A binder for this site on an integrase from Paracoccaceae had to cover a chemically mixed surface: a helix bearing both acidic and hydrophobic side chains, a short strand and a loop. Burying the oily groups is favorable, but a carboxylate cut off from water needs hydrogen-bond partners in return.

The target sequence: MTKLNDSQLRKLKPTEKTQKIGDGLGLTFVLKPNGSRYWHFNYRWYGKQRTISFGTYPETSLKSARDQRTEAREFLAQKIDPSAERKNSNLAAREAEIAKVRADVHLEELNAD

The starting nanobody: QVQLVESGGGLVQPGRSLRLSCAASGYTVSKKASAWYRQAPGKQRELVASIWRTGLIMYADSVKGRFTISRDNGKNTVYLQMNSLKPEDTAVYYCNVGYRKYWGQGTQVTVSS

A model of the two together, with the target as the first chain:
Amino acid sequence: MTKLNDSQLRKLKPTEKTQKIGDGLGLTFVLKPNGSRYWHFNYRWYGKQRTISFGTYPETSLKSARDQRTEAREFLAQKIDPSAERKNSNLAAREAEIAKVRADVHLEELNAD
Amino acid sequence: QVQLVESGGGLVQPGRSLRLSCAASGYTVSKKASAWYRQAPGKQRELVASIWRTGLIMYADSVKGRFTISRDNGKNTVYLQMNSLKPEDTAVYYCNVGYRKYWGQGTQVTVSS
Repeated sequence: MTKLNDSQLRKLKPTEKTQKIGDGLGLTFVLKPNGSRYWHFNYRWYGKQRTISFGTYPETSLKSARDQRTEAREFLAQKIDPSAERKNSNLAAREAEIAKVRADVHLEELNAD
Repeated sequence: QVQLVESGGGLVQPGRSLRLSCAASGYTVSKKASAWYRQAPGKQRELVASIWRTGLIMYADSVKGRFTISRDNGKNTVYLQMNSLKPEDTAVYYCNVGYRKYWGQGTQVTVSS
């Protein structure tokens, strides 16, 4: 199924396993066994898979989820991570420290331009 | 043509609050995402909070629960309410609109005993 519609979303029933159904371009509808329904946006950022929650269905409509997908992809087109830092975790802080060291030598040249 | 005027910065004691404002002219703040960034001396500029065109809000982990971003489309203004301020929040705070295209000149926030 290459594109979702509201009729399909309303007909989906929970099963024992989490169901994930794509709407394309990174947008996924997620249905948990307990009946929870929400939207994920999946993308790659420097080789890593990243996920943003766009909220629950139907509070976030299909139209709104698609609008948020569009805006997330606008961030990516500008080389901006659409997600805020979730935490100053050891891994994220370590990667940022390493990138900072490498970038400080050359990024100052770019910013001076 | 596009001007962003930040205000509301200052020197405050730890635990106090400040409210930053970013009044835009020549650009409609609801058109694309708005954000607050900050930069401490010798550090890279980091995202603090963003509010998307769609209304989705994200915070850096270091400020989540303490800071609140908001947007008043009628006044074409973006706000950052900063509660429970800590010395590590000391930085120049920059308003940004247009996915890093337009920046204000910054407003200093200093949190010190």

Residues are numbered sequentially along each chain, not by an antibody scheme. All structures and outcomes here were predicted by a model, and none was checked by experiment.

The starting design, which served as the first lead, met the target mainly through CDR2, where W52 lay against target F54, E71, A72, F75 and P82. Each mutant was made from the current lead and compared with it.

The first mutant was R53W+L56D+Y99F. In CDR2, the backbone of R53 had hydrogen-bonded to target E71, and L56 had rested on target F54 and Q68. In CDR3, Y99 had hydrogen-bonded to target E71 and E74 and leaned on F75. Predicted binding was far weaker, with no reliable pose. Charge beside an aromatic ring and a missing hydroxyl were both plausible costs.

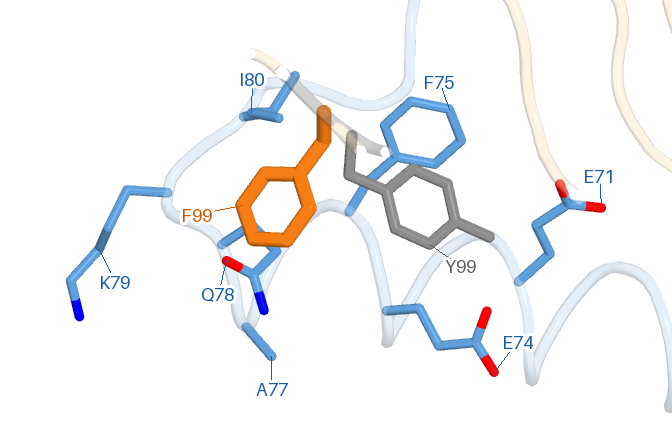
Y99F is overlaid on the lead's pose near target E71, E74 and F75, with the old side chain gray, the new one orange and the target blue. Throughout, dashed lines are the polar contacts of just the one model drawn; the discussion ignores those that don't recur across predictions.

T54I changed a CDR2 threonine that touched target D67 and Q68 and bonded to E71 through both backbone and side chain. Computed binding dropped sharply, and the model could not place the binder with confidence. Isoleucine is bulkier and has no hydroxyl, so it probably suited this acidic spot poorly.

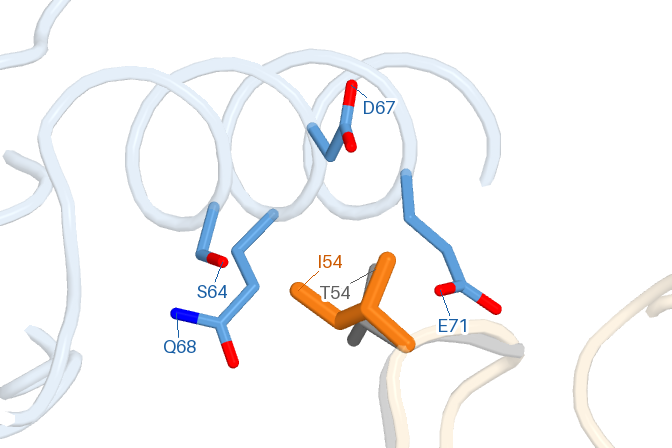
T54I is overlaid on the lead's pose beside target D67, Q68 and E71.

Y99A removed the ring and hydroxyl that had engaged target E71, E74 and F75. Predicted binding was weaker. Alanine reached only F75, suggesting that tyrosine's contacts with the glutamates were useful.

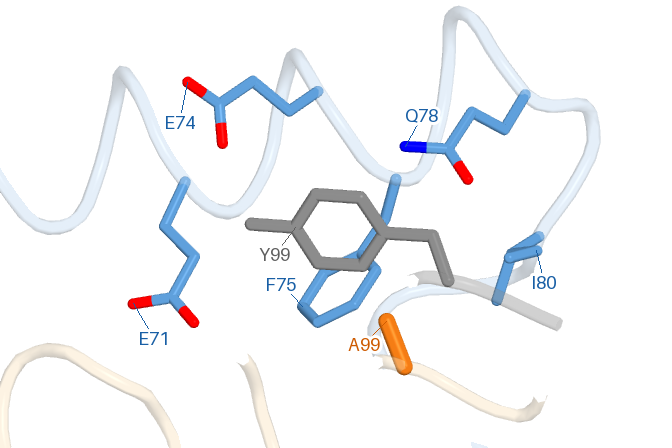
Y99A is shown with target E71, E74 and F75.

In A33G+Y59L, the CDR1 alanine had touched target F75 and made a backbone hydrogen bond to E71, while Y59 of CDR2 had only grazed target A84 and E85. Computed binding fell steeply and no dependable pose emerged. Glycine may have loosened CDR1, though the change at 59 could also have been responsible.

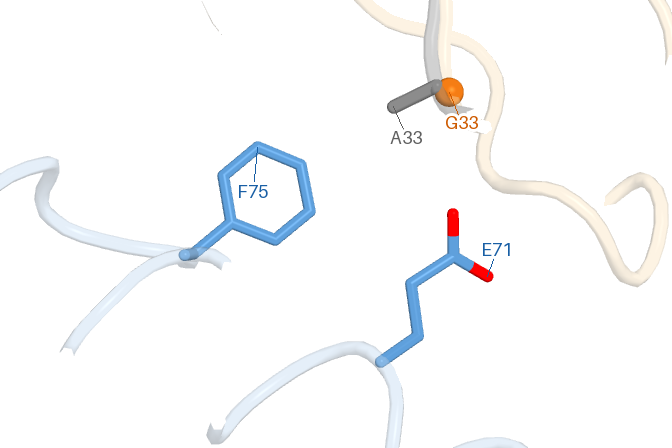
A33G is superimposed on the lead's pose near target E71 and F75.

R53N+T54K+Y99R altered three binder residues that all hydrogen-bonded to target E71. Predicted binding was much weaker, and the pose was uncertain. Positive charge might seem a match for an acidic helix, but long, flexible side chains may not have reproduced the geometry of the two hydroxyls.

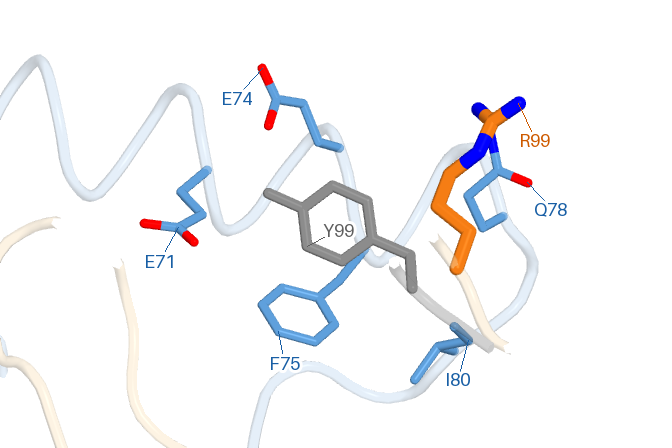
Y99R is overlaid on the lead's pose by target E71, E74 and F75.

M58L exchanged a CDR2 methionine that spanned target I52 on the strand and P82, S83 and A84 on the loop. Computed binding was essentially unchanged, so methionine stayed. Leucine kept only the I52 contact, which suggested that methionine's loop contacts added little.

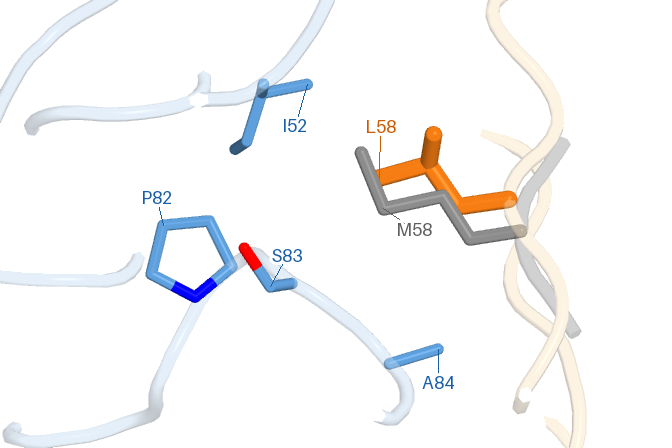
M58L is shown with target I52, P82, S83 and A84.

K32R+R53L+Y59V combined a CDR1 lysine that brushed target E71, the arginine whose backbone bonded to it, and the peripheral tyrosine. Computed binding went far down, leaving no trustworthy pose. The old contacts offered little explanation, since none depended much on these side chains.

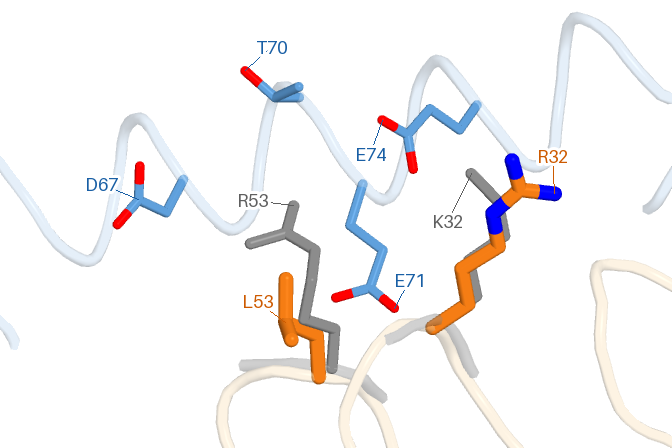
R53L and K32R are superimposed on the lead's pose near target D67, E71 and E74.

G98N replaced a CDR3 glycine that had no stable contact with the target. Predicted binding was stronger, and this mutant became the current lead. Asparagine made no steady contact either, so any effect was presumably indirect, perhaps a restraint on the loop carrying Y99.

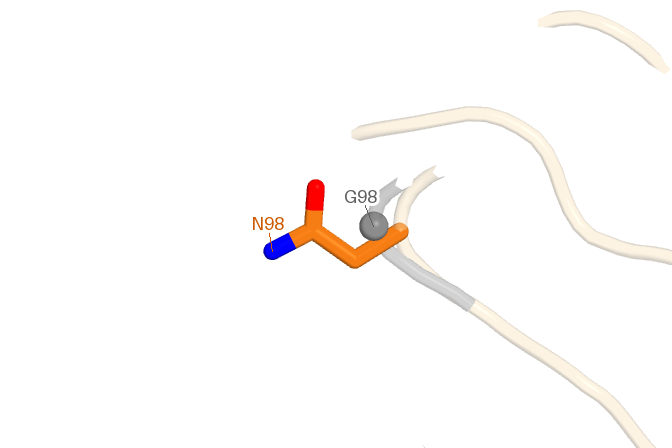
G98N is shown with no target residue close enough to draw.

L56A+R100Y changed the leucine on target F54 and Q68 and a CDR3 arginine that lay against target I80. Predicted binding was far weaker, without a convincing pose. Alanine may have left the target's F54 uncovered, or the new ring may have crowded its loop.

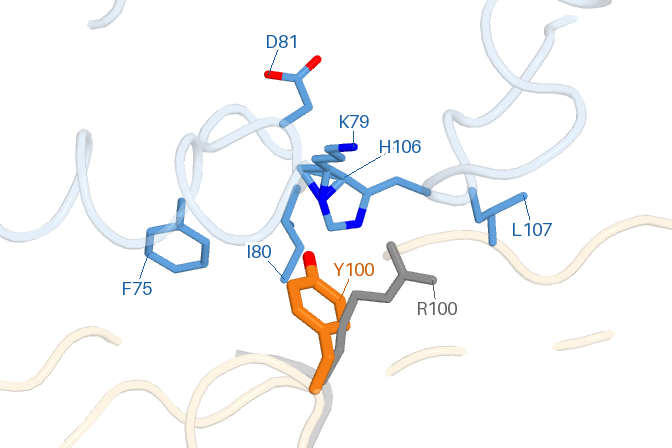
R100Y is overlaid on the lead's pose near target F75, K79, I80 and D81.

R53N+T54H+L56Y rebuilt the stretch of CDR2 facing target F54, D67, Q68 and E71. Computed binding went down greatly, and the model found no secure placement. Losing the threonine hydroxyl was one likely cause, but the three replacements could not be separated.

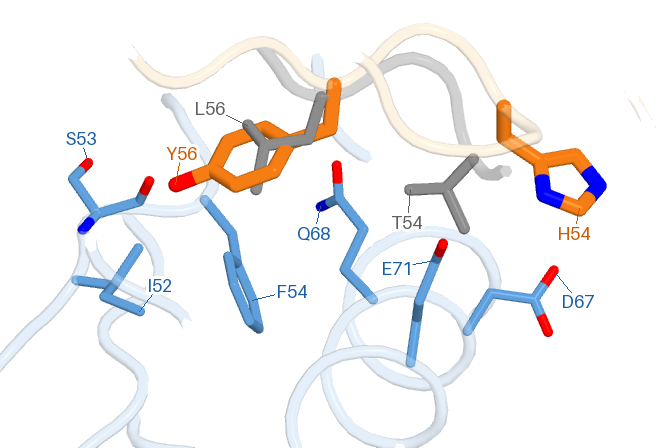
T54H and L56Y are superimposed on the lead's pose by target F54, D67, Q68 and E71.

R53K+L56F+R100G involved the binder residues that contacted target E71, the F54 and Q68 pair, and I80, respectively. Computed binding went up, and all three replacements entered the current lead. In a shifted pose, K53 kept the backbone bond, F56 added target I52 to leucine's contacts, and G100 scarcely reached I80. Binder T54 also gained a hydrogen bond to target Q68. Broader hydrophobic cover of the strand was a plausible reason, although no mutant isolated it.

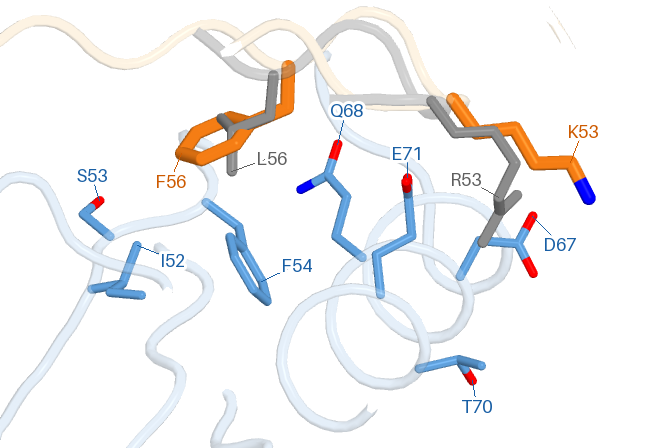
L56F and R53K are shown with target I52, F54, Q68 and E71.

In T54A+M58L+Y99L, the threonine had bonded to target Q68 and E71, the methionine had touched target I52, S83 and A84, and the tyrosine had bonded to E71. Predicted binding weakened. A54 hardly met E71, L58 lost A84, and L99 lay on target E74, F75 and Q78. A new salt bridge from binder K32 to target E74 apparently did not make up for the missing hydroxyls.

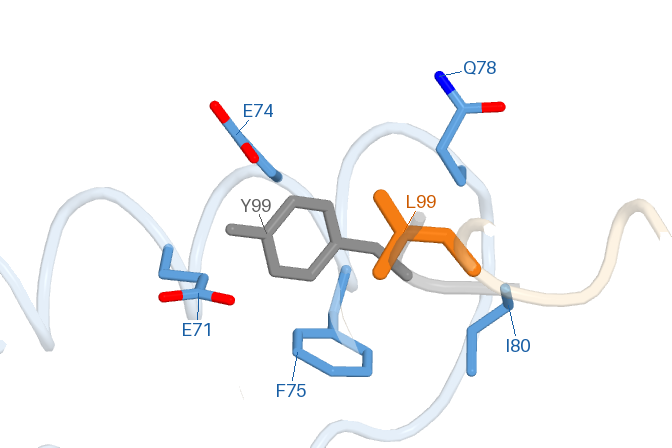
Y99L is shown with target E71, E74, F75 and Q78.

F56D+Y59K+G100A replaced the ring on target I52, F54 and Q68, along with two residues that skimmed target A84 and I80. A large fall in computed binding followed, and the pose could not be trusted. As in the earlier aspartate mutant, a carboxylate against the hydrophobic strand was a likely liability.

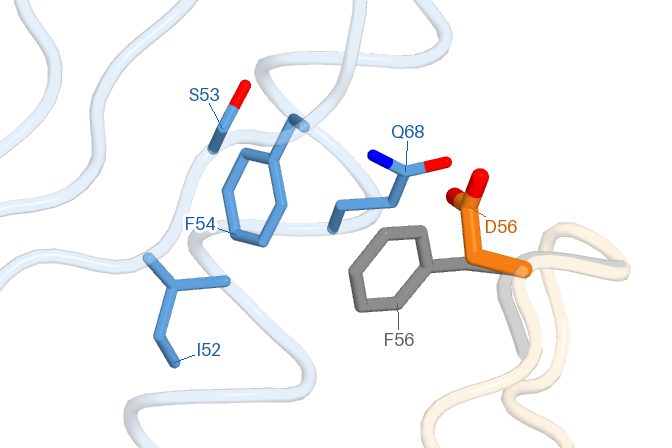
F56D is overlaid on the lead's pose beside target I52, F54 and Q68.

F56P+M58L changed both binder residues that touched target I52, one also reaching F54 and Q68, the other S83 and A84. Predicted binding was much weaker. The pose moved, P56 touched only Q68, L58 barely met the loop, and binder T54 lost its bond to Q68. Since M58L alone had been neutral in the starting design, proline was the likelier cause, giving up the strand and possibly distorting CDR2.

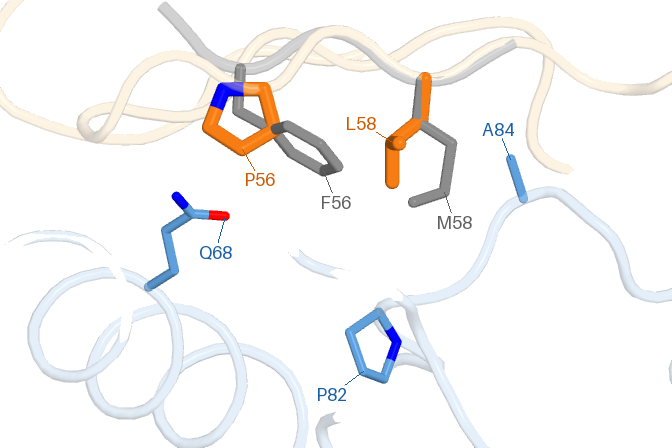
M58L and F56P are shown near target Q68, P82 and A84, with the old binder laid onto the new pose.

K53S+F56T+G100S put hydroxyls in place of the lysine backbone-bonded to target E71, the ring on the strand and the glycine near target I80. Computed binding went down a long way. In an altered pose, the binder's S53 side chain bonded to target E71 and T56 to Q68, while S100 made only glancing contacts. However, binder T54 lost its side-chain bonds to both, and position 56 left the strand. The new hydrogen bonds seemed a poor trade for those losses.

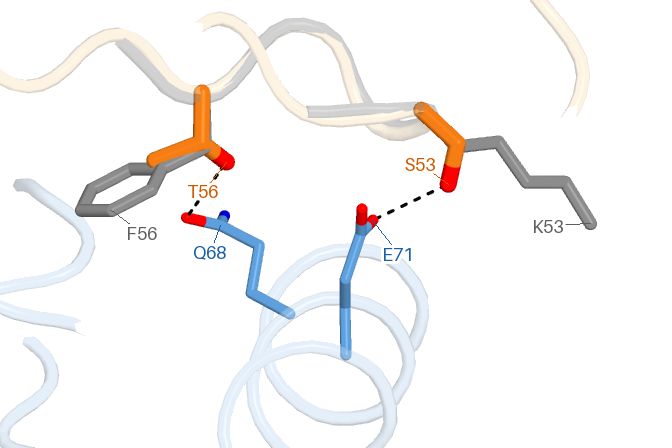
F56T and K53S are shown with target Q68 and E71, with the old binder laid onto the new pose.

T54S+F56L+Y99L trimmed the two residues whose hydroxyls bonded to target E71 and the ring that reached target I52. Predicted binding was weaker. The pose shifted, and S54 kept its E71 bonds but lost target D67 and Q68. L56 no longer reached I52, and L99 gave up E71, although the salt bridge from binder K32 to target E74 reappeared. Several modest losses probably added up.

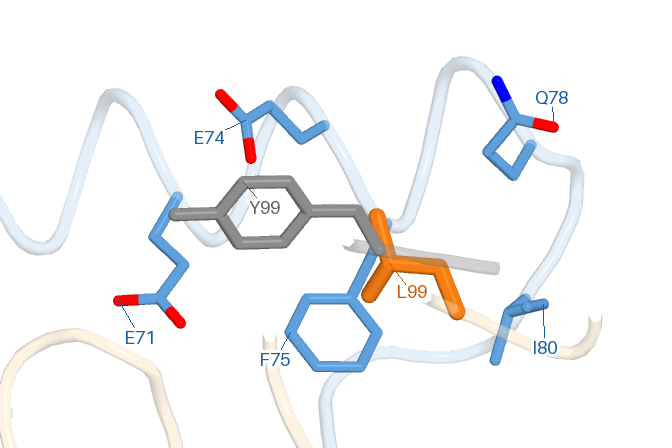
Y99L is shown among target E71, E74, F75 and Q78.

I57L+M58Y paired a CDR2 isoleucine that had no lasting target contact with the methionine on target I52, S83 and A84. Predicted binding was stronger, and both replacements were kept. L57 stayed out of contact, while Y58 left I52, lay on S83 and A84, and hydrogen-bonded to the A84 backbone. As the pose adjusted, binder K53 settled against target E71 and Y99 against Q78. Framework L47 moved from target A84 to S83, and binder T54 lost its Q68 bond. Tyrosine's hold on the loop may explain the gain, though a contribution from L57 could not be excluded.

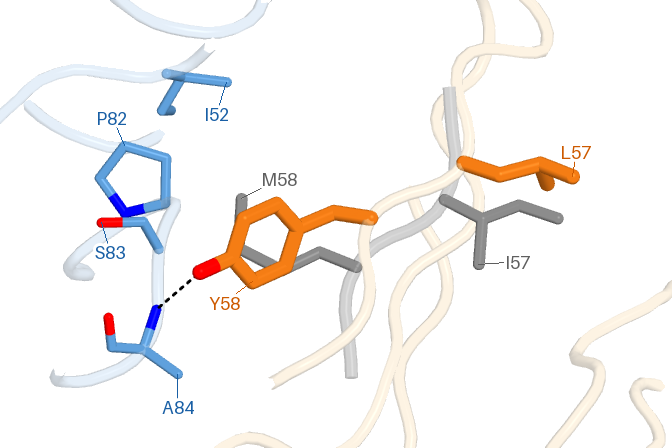
M58Y and I57L are shown with target I52, P82, S83 and A84.

This mutant, carrying R53K+L56F+I57L+M58Y+G98N+R100G, was the best design overall, with a confidently modelled interface and far stronger predicted binding than the start.

Its sequence: QVQLVESGGGLVQPGRSLRLSCAASGYTVSKKASAWYRQAPGKQRELVASIWKTGFLYYADSVKGRFTISRDNGKNTVYLQMNSLKPEDTAVYYCNVNYGKYWGQGTQVTVSS

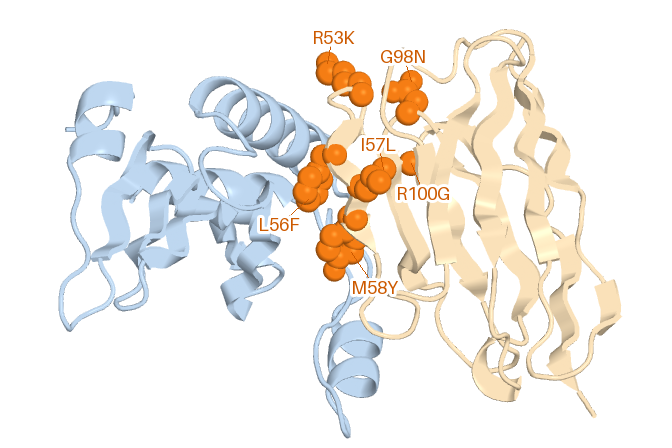
The whole final complex is shown with the target pale blue, the binder pale orange and the side chains that differ from the start as orange spheres.

The predictions favored a binder that surrounded target E71 with hydrogen-bond donors: the backbone at binder positions 53 and 54, and the hydroxyls of T54 and Y99. Hydrophobic cover came from binder W52, which was never varied, from A33 and Y99 on target F75, and from phenylalanine at 56 over target I52 and F54. The best design also had a tyrosine at 58 bonding to the target's loop backbone and an asparagine at 98 that helped without steady contact.

The predictions argued against removing the hydroxyl at 54 or the tyrosine at 99. Small, charged or proline residues at 56 also fared badly, though always alongside other replacements. Extra salt bridges and hydrogen bonds did not rescue mutants that had given up these central contacts.